Side-chain changes in a minibinder for the U5 snRNP 40 kDa protein

Our target was the U5 small nuclear ribonucleoprotein 40 kDa protein, a component of the spliceosome. The site lay on the strands and loops near the end of the target chain shown here. Every structure and change in binding that follows came from computation, and none was measured.

Target sequence: MIFSGGIDNVIKGWDVRKLDVSMLLTGHTDTVTGLSVSPDGSFLLSNAMDNTLRMWDIRPFAPTERCMKVFVGHQHTFEKNMLRCAWSSDGRRITCGSGDRYVHVWDVSTRQLVYKLPGHTASVNETAFHPREPILLSVGSDKKIFLGEILPSY

Starting binder, 69 residues: MIKTDKETIEFAKRVIKRALPELAEKKLDPLIEPDDNDFYVFPPGSKKKAEEAKGYDLIIKVELVNWNQ

This is the structural model for those sequences.
Amino acid sequence: MIFSGGIDNVIKGWDVRKLDVSMLLTGHTDTVTGLSVSPDGSFLLSNAMDNTLRMWDIRPFAPTERCMKVFVGHQHTFEKNMLRCAWSSDGRRITCGSGDRYVHVWDVSTRQLVYKLPGHTASVNETAFHPREPILLSVGSDKKIFLGEILPSY
Amino acid sequence: MIKTDKETIEFAKRVIKRALPELAEKKLDPLIEPDDNDFYVFPPGSKKKAEEAKGYDLIIKVELVNWNQ
Repeated sequence: MIFSGGIDNVIKGWDVRKLDVSMLLTGHTDTVTGLSVSPDGSFLLSNAMDNTLRMWDIRPFAPTERCMKVFVGHQHTFEKNMLRCAWSSDGRRITCGSGDRYVHVWDVSTRQLVYKLPGHTASVNETAFHPREPILLSVGSDKKIFLGEILPSY
Repeated sequence: MIKTDKETIEFAKRVIKRALPELAEKKLDPLIEPDDNDFYVFPPGSKKKAEEAKGYDLIIKVELVNWNQ
């Protein structure tokens, strides 16, 4: 299954065999800018210009309400940059870029913002977790790319 | 101090190629160099770029940082 999102605020899940829409995820109130499937394939993370990240249950026979969690604290800018989002390899953390020039990291279970990482002097557009180490990579509109270590969370 | 092993460099290359789609559009193959100092960009077409880029089309330097300090 492939997921798409955009200016109609709706995330569509596509059945690749039939090439048709098999799932609709509604709840965002502005353009979806980033999507990331969890490491186990059970959840979808979405970032949108409504300044929310949403976690959706994408299992085929999930309960009637698929939006499980909402994460806040980051910002989109008037420049409408496509701010991306990502999961850590163990699925316990999520990250996204922000127009406020910080990398944001949340704990999934508590929904708490656990890191707000400085360094960029313009919007942070892309962030990603290293698959094995407590390391993040960030790409900003300031033409800077950071590869940085954070504390392990236990 | 980040250890820049092969897996870490491949991770960075993968994310950077996704974040900079012009690399795929122009079919550019970057050399990723971790550096805890400022970027140094070779002038386009310089003889030194050809030798130091080691057959890659460009060098992308990433800044190493420790956010715990």

The site offered a hydrophobic patch around Leu137 and Leu147, bordered by Glu126, His130 and Arg132, and an open strand edge from Ile145 to Glu149. The binder laid its first helix across the patch, paired its third strand with that edge, and reached the target's Ile150 and Leu151 with its tail. Each variant was built on the current lead and compared with it. Changes always refer to binder residues.

We began with p.Val15Ile/p.Val65Met. Val15, in the helix, rested on the target's Ala128 and Leu137, while Val65 lay against Phe146 and paired with the target's backbone. The changes were expected to leave the complex about as strong as before, so the starting design stayed. Ile15 additionally reached Glu126, and Met65 kept valine's contacts. Both positions seemed to tolerate a somewhat longer hydrophobic side chain.

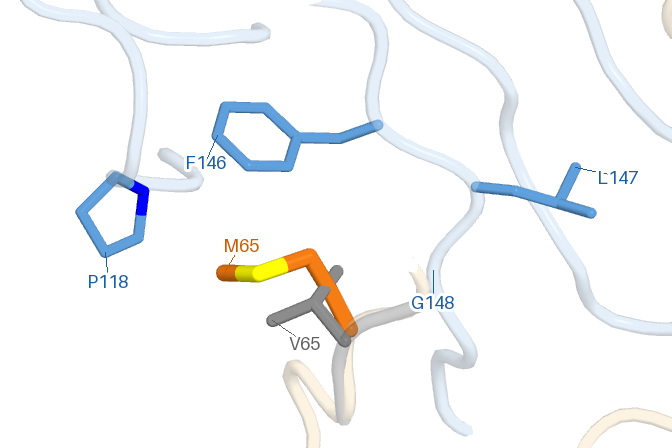
The p.Val65Met change near the target's Phe146 and Leu147, with the old side chain gray, the new one orange and target residues blue. Dashes in these pictures mark polar contacts in a single prediction; the discussion ignores those that don't recur across predictions.

Next came p.Val62Lys/p.Glu63Gln, in the pairing strand. Val62 sat against the target's Ile145 and Leu147, and Glu63 hydrogen-bonded to their backbone. Predicted affinity was reduced, and the variant was dropped. It had no reliable placement on the target. A lysine charge between hydrophobic side chains was a plausible cause, though Gln63 may have contributed.

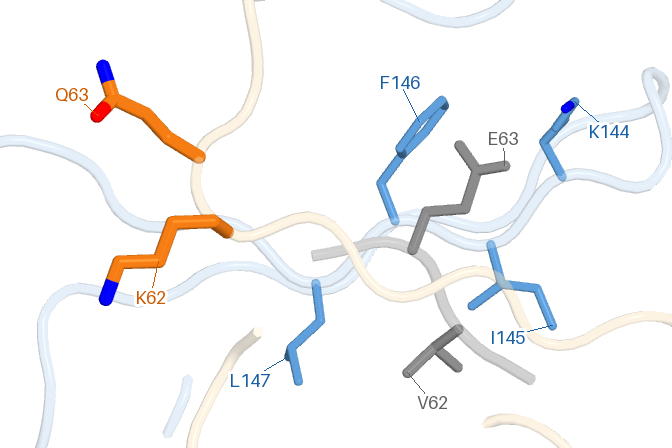
The p.Val62Lys/p.Glu63Gln changes, overlaid on the earlier pose, beside the target's Ile145, Phe146 and Leu147.

In p.Met1Lys/p.Val15Tyr, the original methionine only grazed the target's Glu149, and the valine lay on Ala128 and Leu137. With these changes introduced, modelled affinity fell, and we kept the current lead. The binding geometry became uncertain. Perhaps a space that accepted isoleucine could not hold a tyrosine ring.

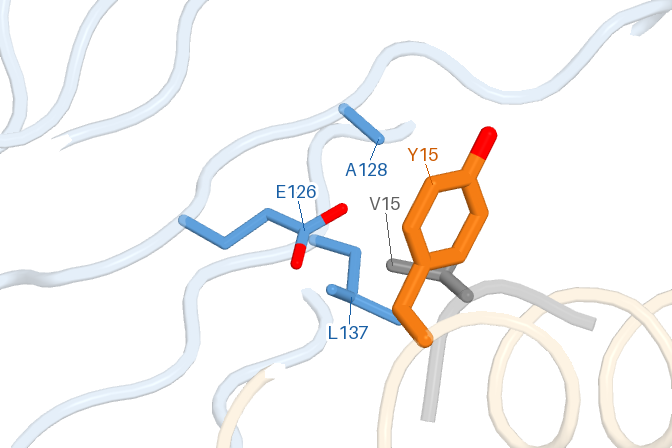
The p.Val15Tyr change near the target's Glu126, Ala128 and Leu137.

The variant p.Leu20Tyr/p.Asn68Thr altered two loops. Leu20 had no lasting target contact, while Asn68 touched Ile150 and Leu151 and hydrogen-bonded to the latter's backbone. Computed binding was enhanced, and this became the current lead. Tyr20 now rested on the target's Val139, and Thr68 gave up the hydrogen bond but added contact with Glu149. The ring may have extended the hydrophobic interface, although the two changes could not be separated.

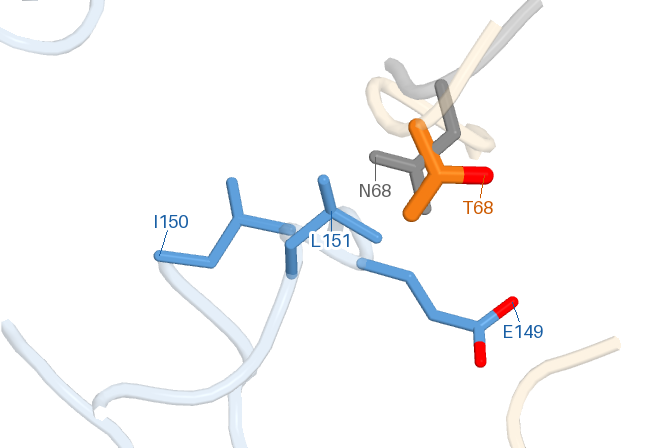
The p.Asn68Thr change beside the target's Glu149, Ile150 and Leu151.

Then came p.Asn37Ile/p.Thr68Asn. Asn37, in the second strand, made no regular contact with the target, and Thr68 lay along Glu149 to Leu151. Predicted affinity improved greatly, and both changes were carried forward. The restored Asn68 hydrogen-bonded to the backbone of Ile150 and Leu151, while Ile37 only brushed Leu147. Isoleucine suits strands and may have steadied the fold, but the contacts hardly explained so large a gain.

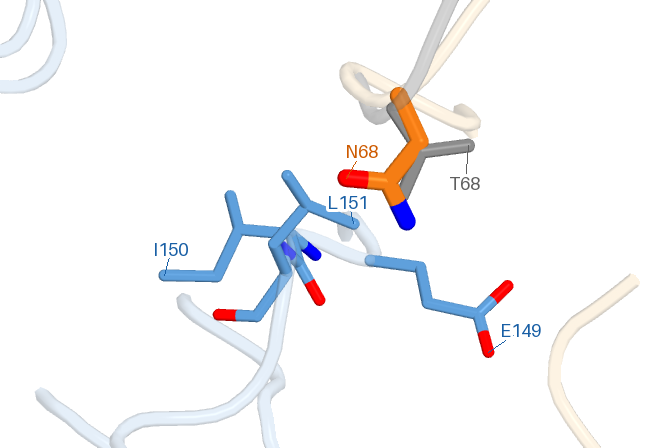
The p.Thr68Asn change beside the target's Glu149, Ile150 and Leu151.

With p.Arg18Glu/p.Asp57Glu, we replaced a helix arginine that formed a salt bridge with the target's Glu126 but also sat near its like-charged Arg84. Asp57, in the third strand, had no stable target contact. The pair was expected to weaken the complex severely and was discarded. No dependable arrangement emerged, leaving open whether the charge reversal or a disturbance within the binder was responsible.

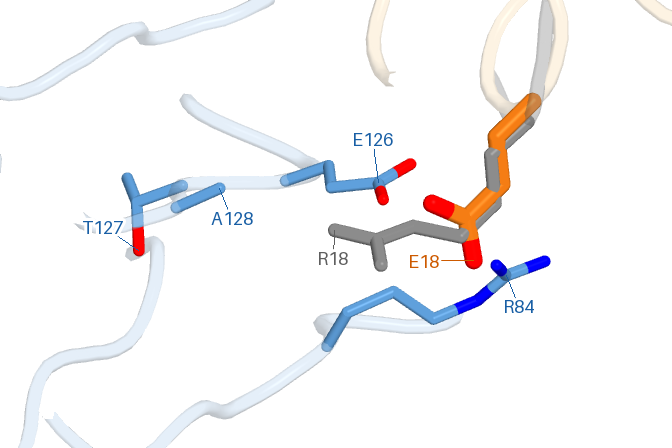
The p.Arg18Glu change near the target's Arg84 and Glu126.

The variant p.Arg18Trp/p.Lys61Ala replaced the same arginine, along with a strand lysine that skimmed the target's Ile145. Computed affinity was sharply reduced, and the current lead stood. The binder could not be placed with confidence. A bulky indole may have fitted poorly among charged neighbours, or alanine may have weakened the strand.

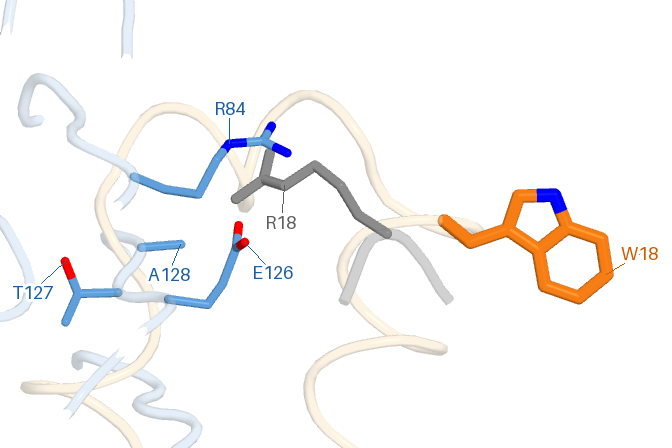
The p.Arg18Trp change, overlaid on the earlier pose, near the target's Arg84 and Glu126.

In p.Tyr20Met/p.Asn66Arg, the tyrosine had covered the target's Val139, and the asparagine had only lightly met Glu149. With these changes, predicted affinity fell steeply, and neither was kept. The model offered no trustworthy complex. Losing the ring could have mattered, as could placing a long, charged side chain at the end of the pairing strand.

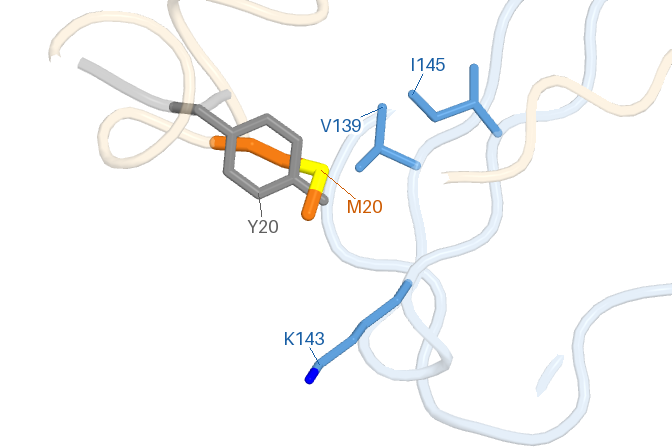
The p.Tyr20Met change near the target's Val139, Lys143 and Ile145.

We then tried p.Arg18Glu/p.Asn68Tyr, replacing the salt bridge partner of the target's Glu126 and the asparagine bonded to the backbone of Ile150 and Leu151. Modelled binding was enhanced, making this the current lead. Tyr68 lost those hydrogen bonds but spread along the target from Glu149 to Pro152. Glu18 sat near the like-charged Glu126, so the broader tail packing was the likelier benefit. The salt bridge was evidently dispensable here, which cast suspicion on Glu57 in the earlier pairing.

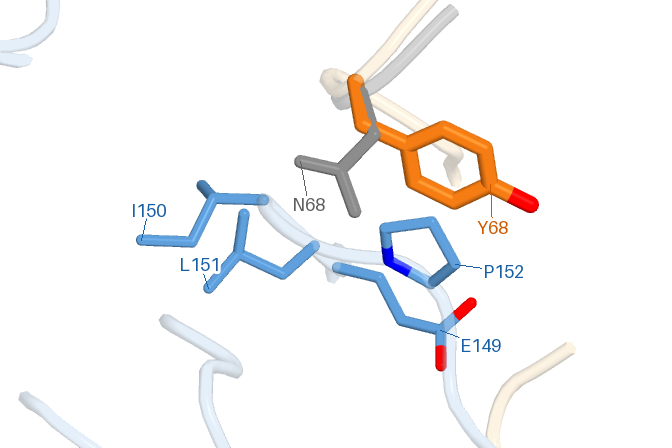
The p.Asn68Tyr change beside the target's Glu149, Ile150, Leu151 and Pro152.

In p.Ala12Ile/p.Lys61Glu, both original residues were marginal contacts, Ala12 with the target's Leu137 and Lys61 with Ile145. Predicted affinity was essentially unaltered, and the current lead remained. Ile12 settled against Leu137 and Leu147, but the binder's Val62 lost touch with Leu147, so one contact may simply have replaced another. Glu61 stayed peripheral.

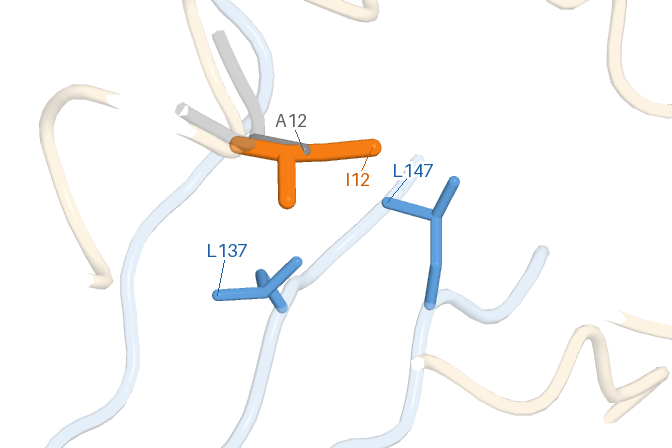
The p.Ala12Ile change near the target's Leu137 and Leu147.

Next was p.Phe11Val/p.Tyr20Phe. Phe11 nestled among the target's Ala128 to Pro131, Leu137 and Leu147, and Tyr20 lay on Val139. These changes were expected to weaken the complex greatly, and we set them aside. No convincing binding mode remained. Valine probably could not fill the space of Phe11, a more drastic loss than the hydroxyl at position 20.

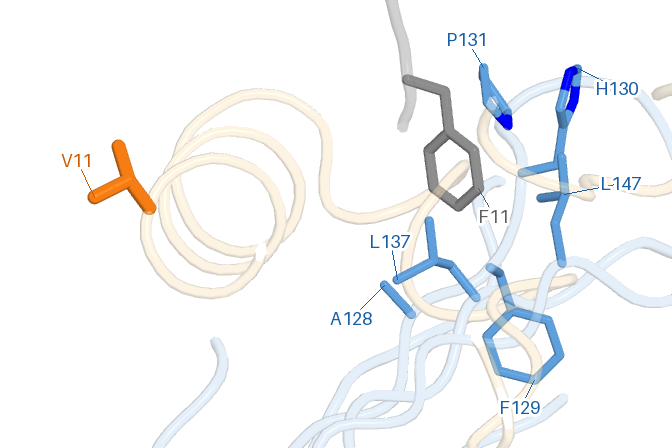
The p.Phe11Val change, overlaid on the earlier pose, among the target's Ala128 to Pro131, Leu137 and Leu147.

The variant p.Glu63Asp/p.Trp67Met involved the strand and tail. Glu63 paired with the target's backbone and leaned on Phe146. Trp67 contacted Leu117, Pro118, Phe146, Gly148 and Ile150, and hydrogen-bonded to the backbone of Pro118 and Glu149. Computed affinity was far lower, and the variant was dropped. Its position on the target was unresolved. Methionine lacks the indole's broad face and hydrogen-bond donor, and aspartate is a poor strand former, so either could have hurt.

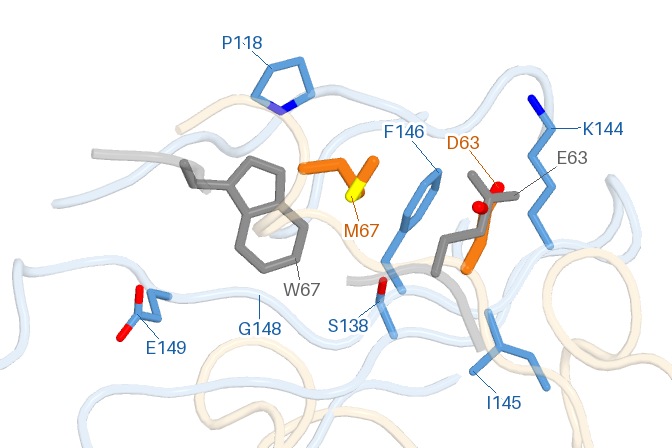
The p.Glu63Asp/p.Trp67Met changes, overlaid on the earlier pose, near the target's Pro118, Ile145, Phe146 and Gly148.

In p.Lys61Met/p.Trp67Val, that tryptophan was replaced along with the lysine at the fringe of the target's Ile145. Predicted affinity fell heavily, leaving the current lead in place. Again the docking was unreliable. Since position 61 had accepted glutamate, losing the indole was the more likely cause.

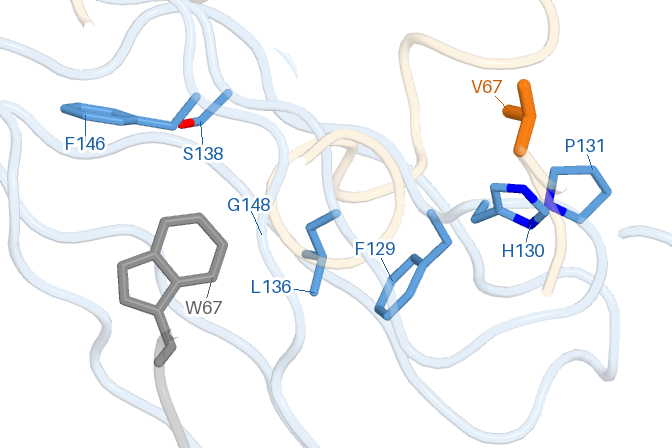
The p.Trp67Val change, overlaid on the earlier pose, near the target's Leu136, Phe146 and Gly148.

We moved to p.Ala19Thr/p.Tyr68Ser. Ala19 touched the target's Val139, and Tyr68 covered Glu149 to Pro152. Modelled binding was diminished, and neither change was retained. Thr19 still met Val139, but the neighbouring Tyr20 no longer did. Ser68 made a backbone hydrogen bond with Glu149 and packed only against Leu151. Reduced packing by both aromatic positions may have accounted for the decline.

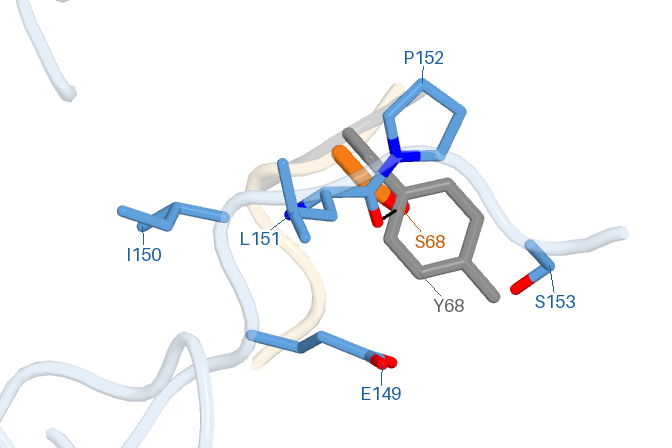
The p.Tyr68Ser change beside the target's Glu149 to Ser153.

The variant p.Asp36Glu/p.Asp57Leu replaced two strand aspartates, neither in sustained contact with the target. Predicted affinity was badly compromised, and the current lead was kept. No credible complex was found, and lost contacts could not explain it. Both replacements of Asp57 had now accompanied large losses, suggesting a role in the binder's own fold.

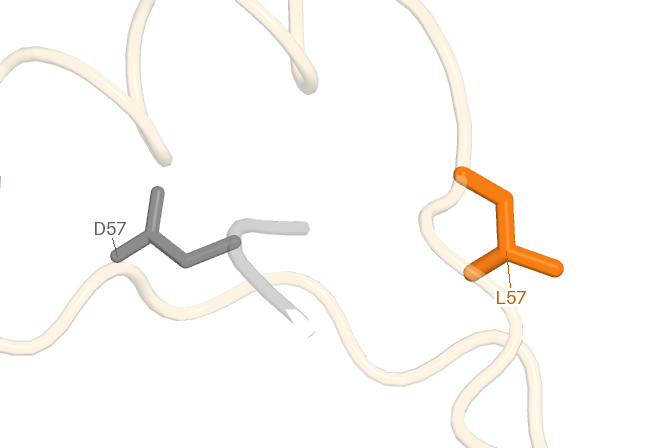
The p.Asp57Leu change, overlaid on the earlier pose, with no target residue close enough to be drawn.

In p.Glu18Arg/p.Val65Phe, the glutamate had been near the target's Glu126, and the valine had lain on Phe146 within the strand pairing. The changes were expected to weaken the complex and were not adopted. Arg18 touched Glu126 without regaining the salt bridge, while Phe65 kept valine's contacts and added none. The contacts gave no clear reason for the loss.

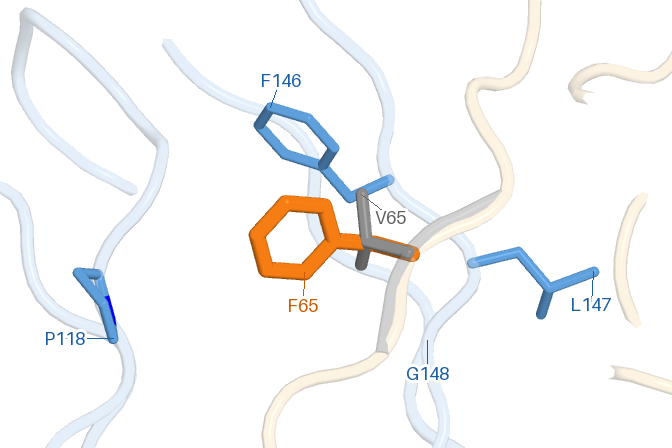
The p.Val65Phe change near the target's Pro118, Phe146 and Leu147.

The best design overall therefore carried p.Arg18Glu/p.Leu20Tyr/p.Asn37Ile/p.Asn68Tyr. It was predicted to bind far better than the starting design, with a confidently modelled interface.

Final binder: MIKTDKETIEFAKRVIKEAYPELAEKKLDPLIEPDDIDFYVFPPGSKKKAEEAKGYDLIIKVELVNWYQ

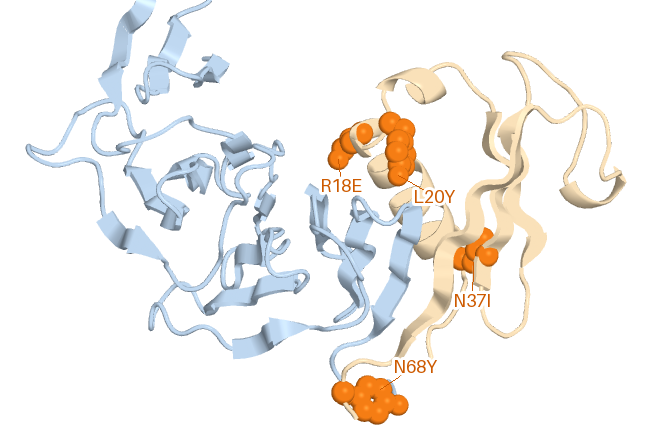
The whole final complex, with the target pale blue, the binder pale orange and side chains that differ from the start as orange spheres.

What did this target want? With the caution that changes always came in pairs, the predictions favored large aromatic anchors at binder positions 11 and 67: phenylalanine on the patch around the target's Leu137, and tryptophan between its Pro118 and Phe146. They favored an intact strand from Val62 to Val65 along the target's strand edge, with position 62 hydrophobic, and a modest aliphatic side chain at 15. Tyrosines at 20 and 68 extended the packing to the target's Val139 and Pro152, and isoleucine at 37 accompanied the largest gain. Position 18 did not need a salt bridge. The predictions argued against shrinking the anchors, placing bulky rings at 15 or 18, putting a charge at 62, or replacing Asp57 merely because it lay away from the target.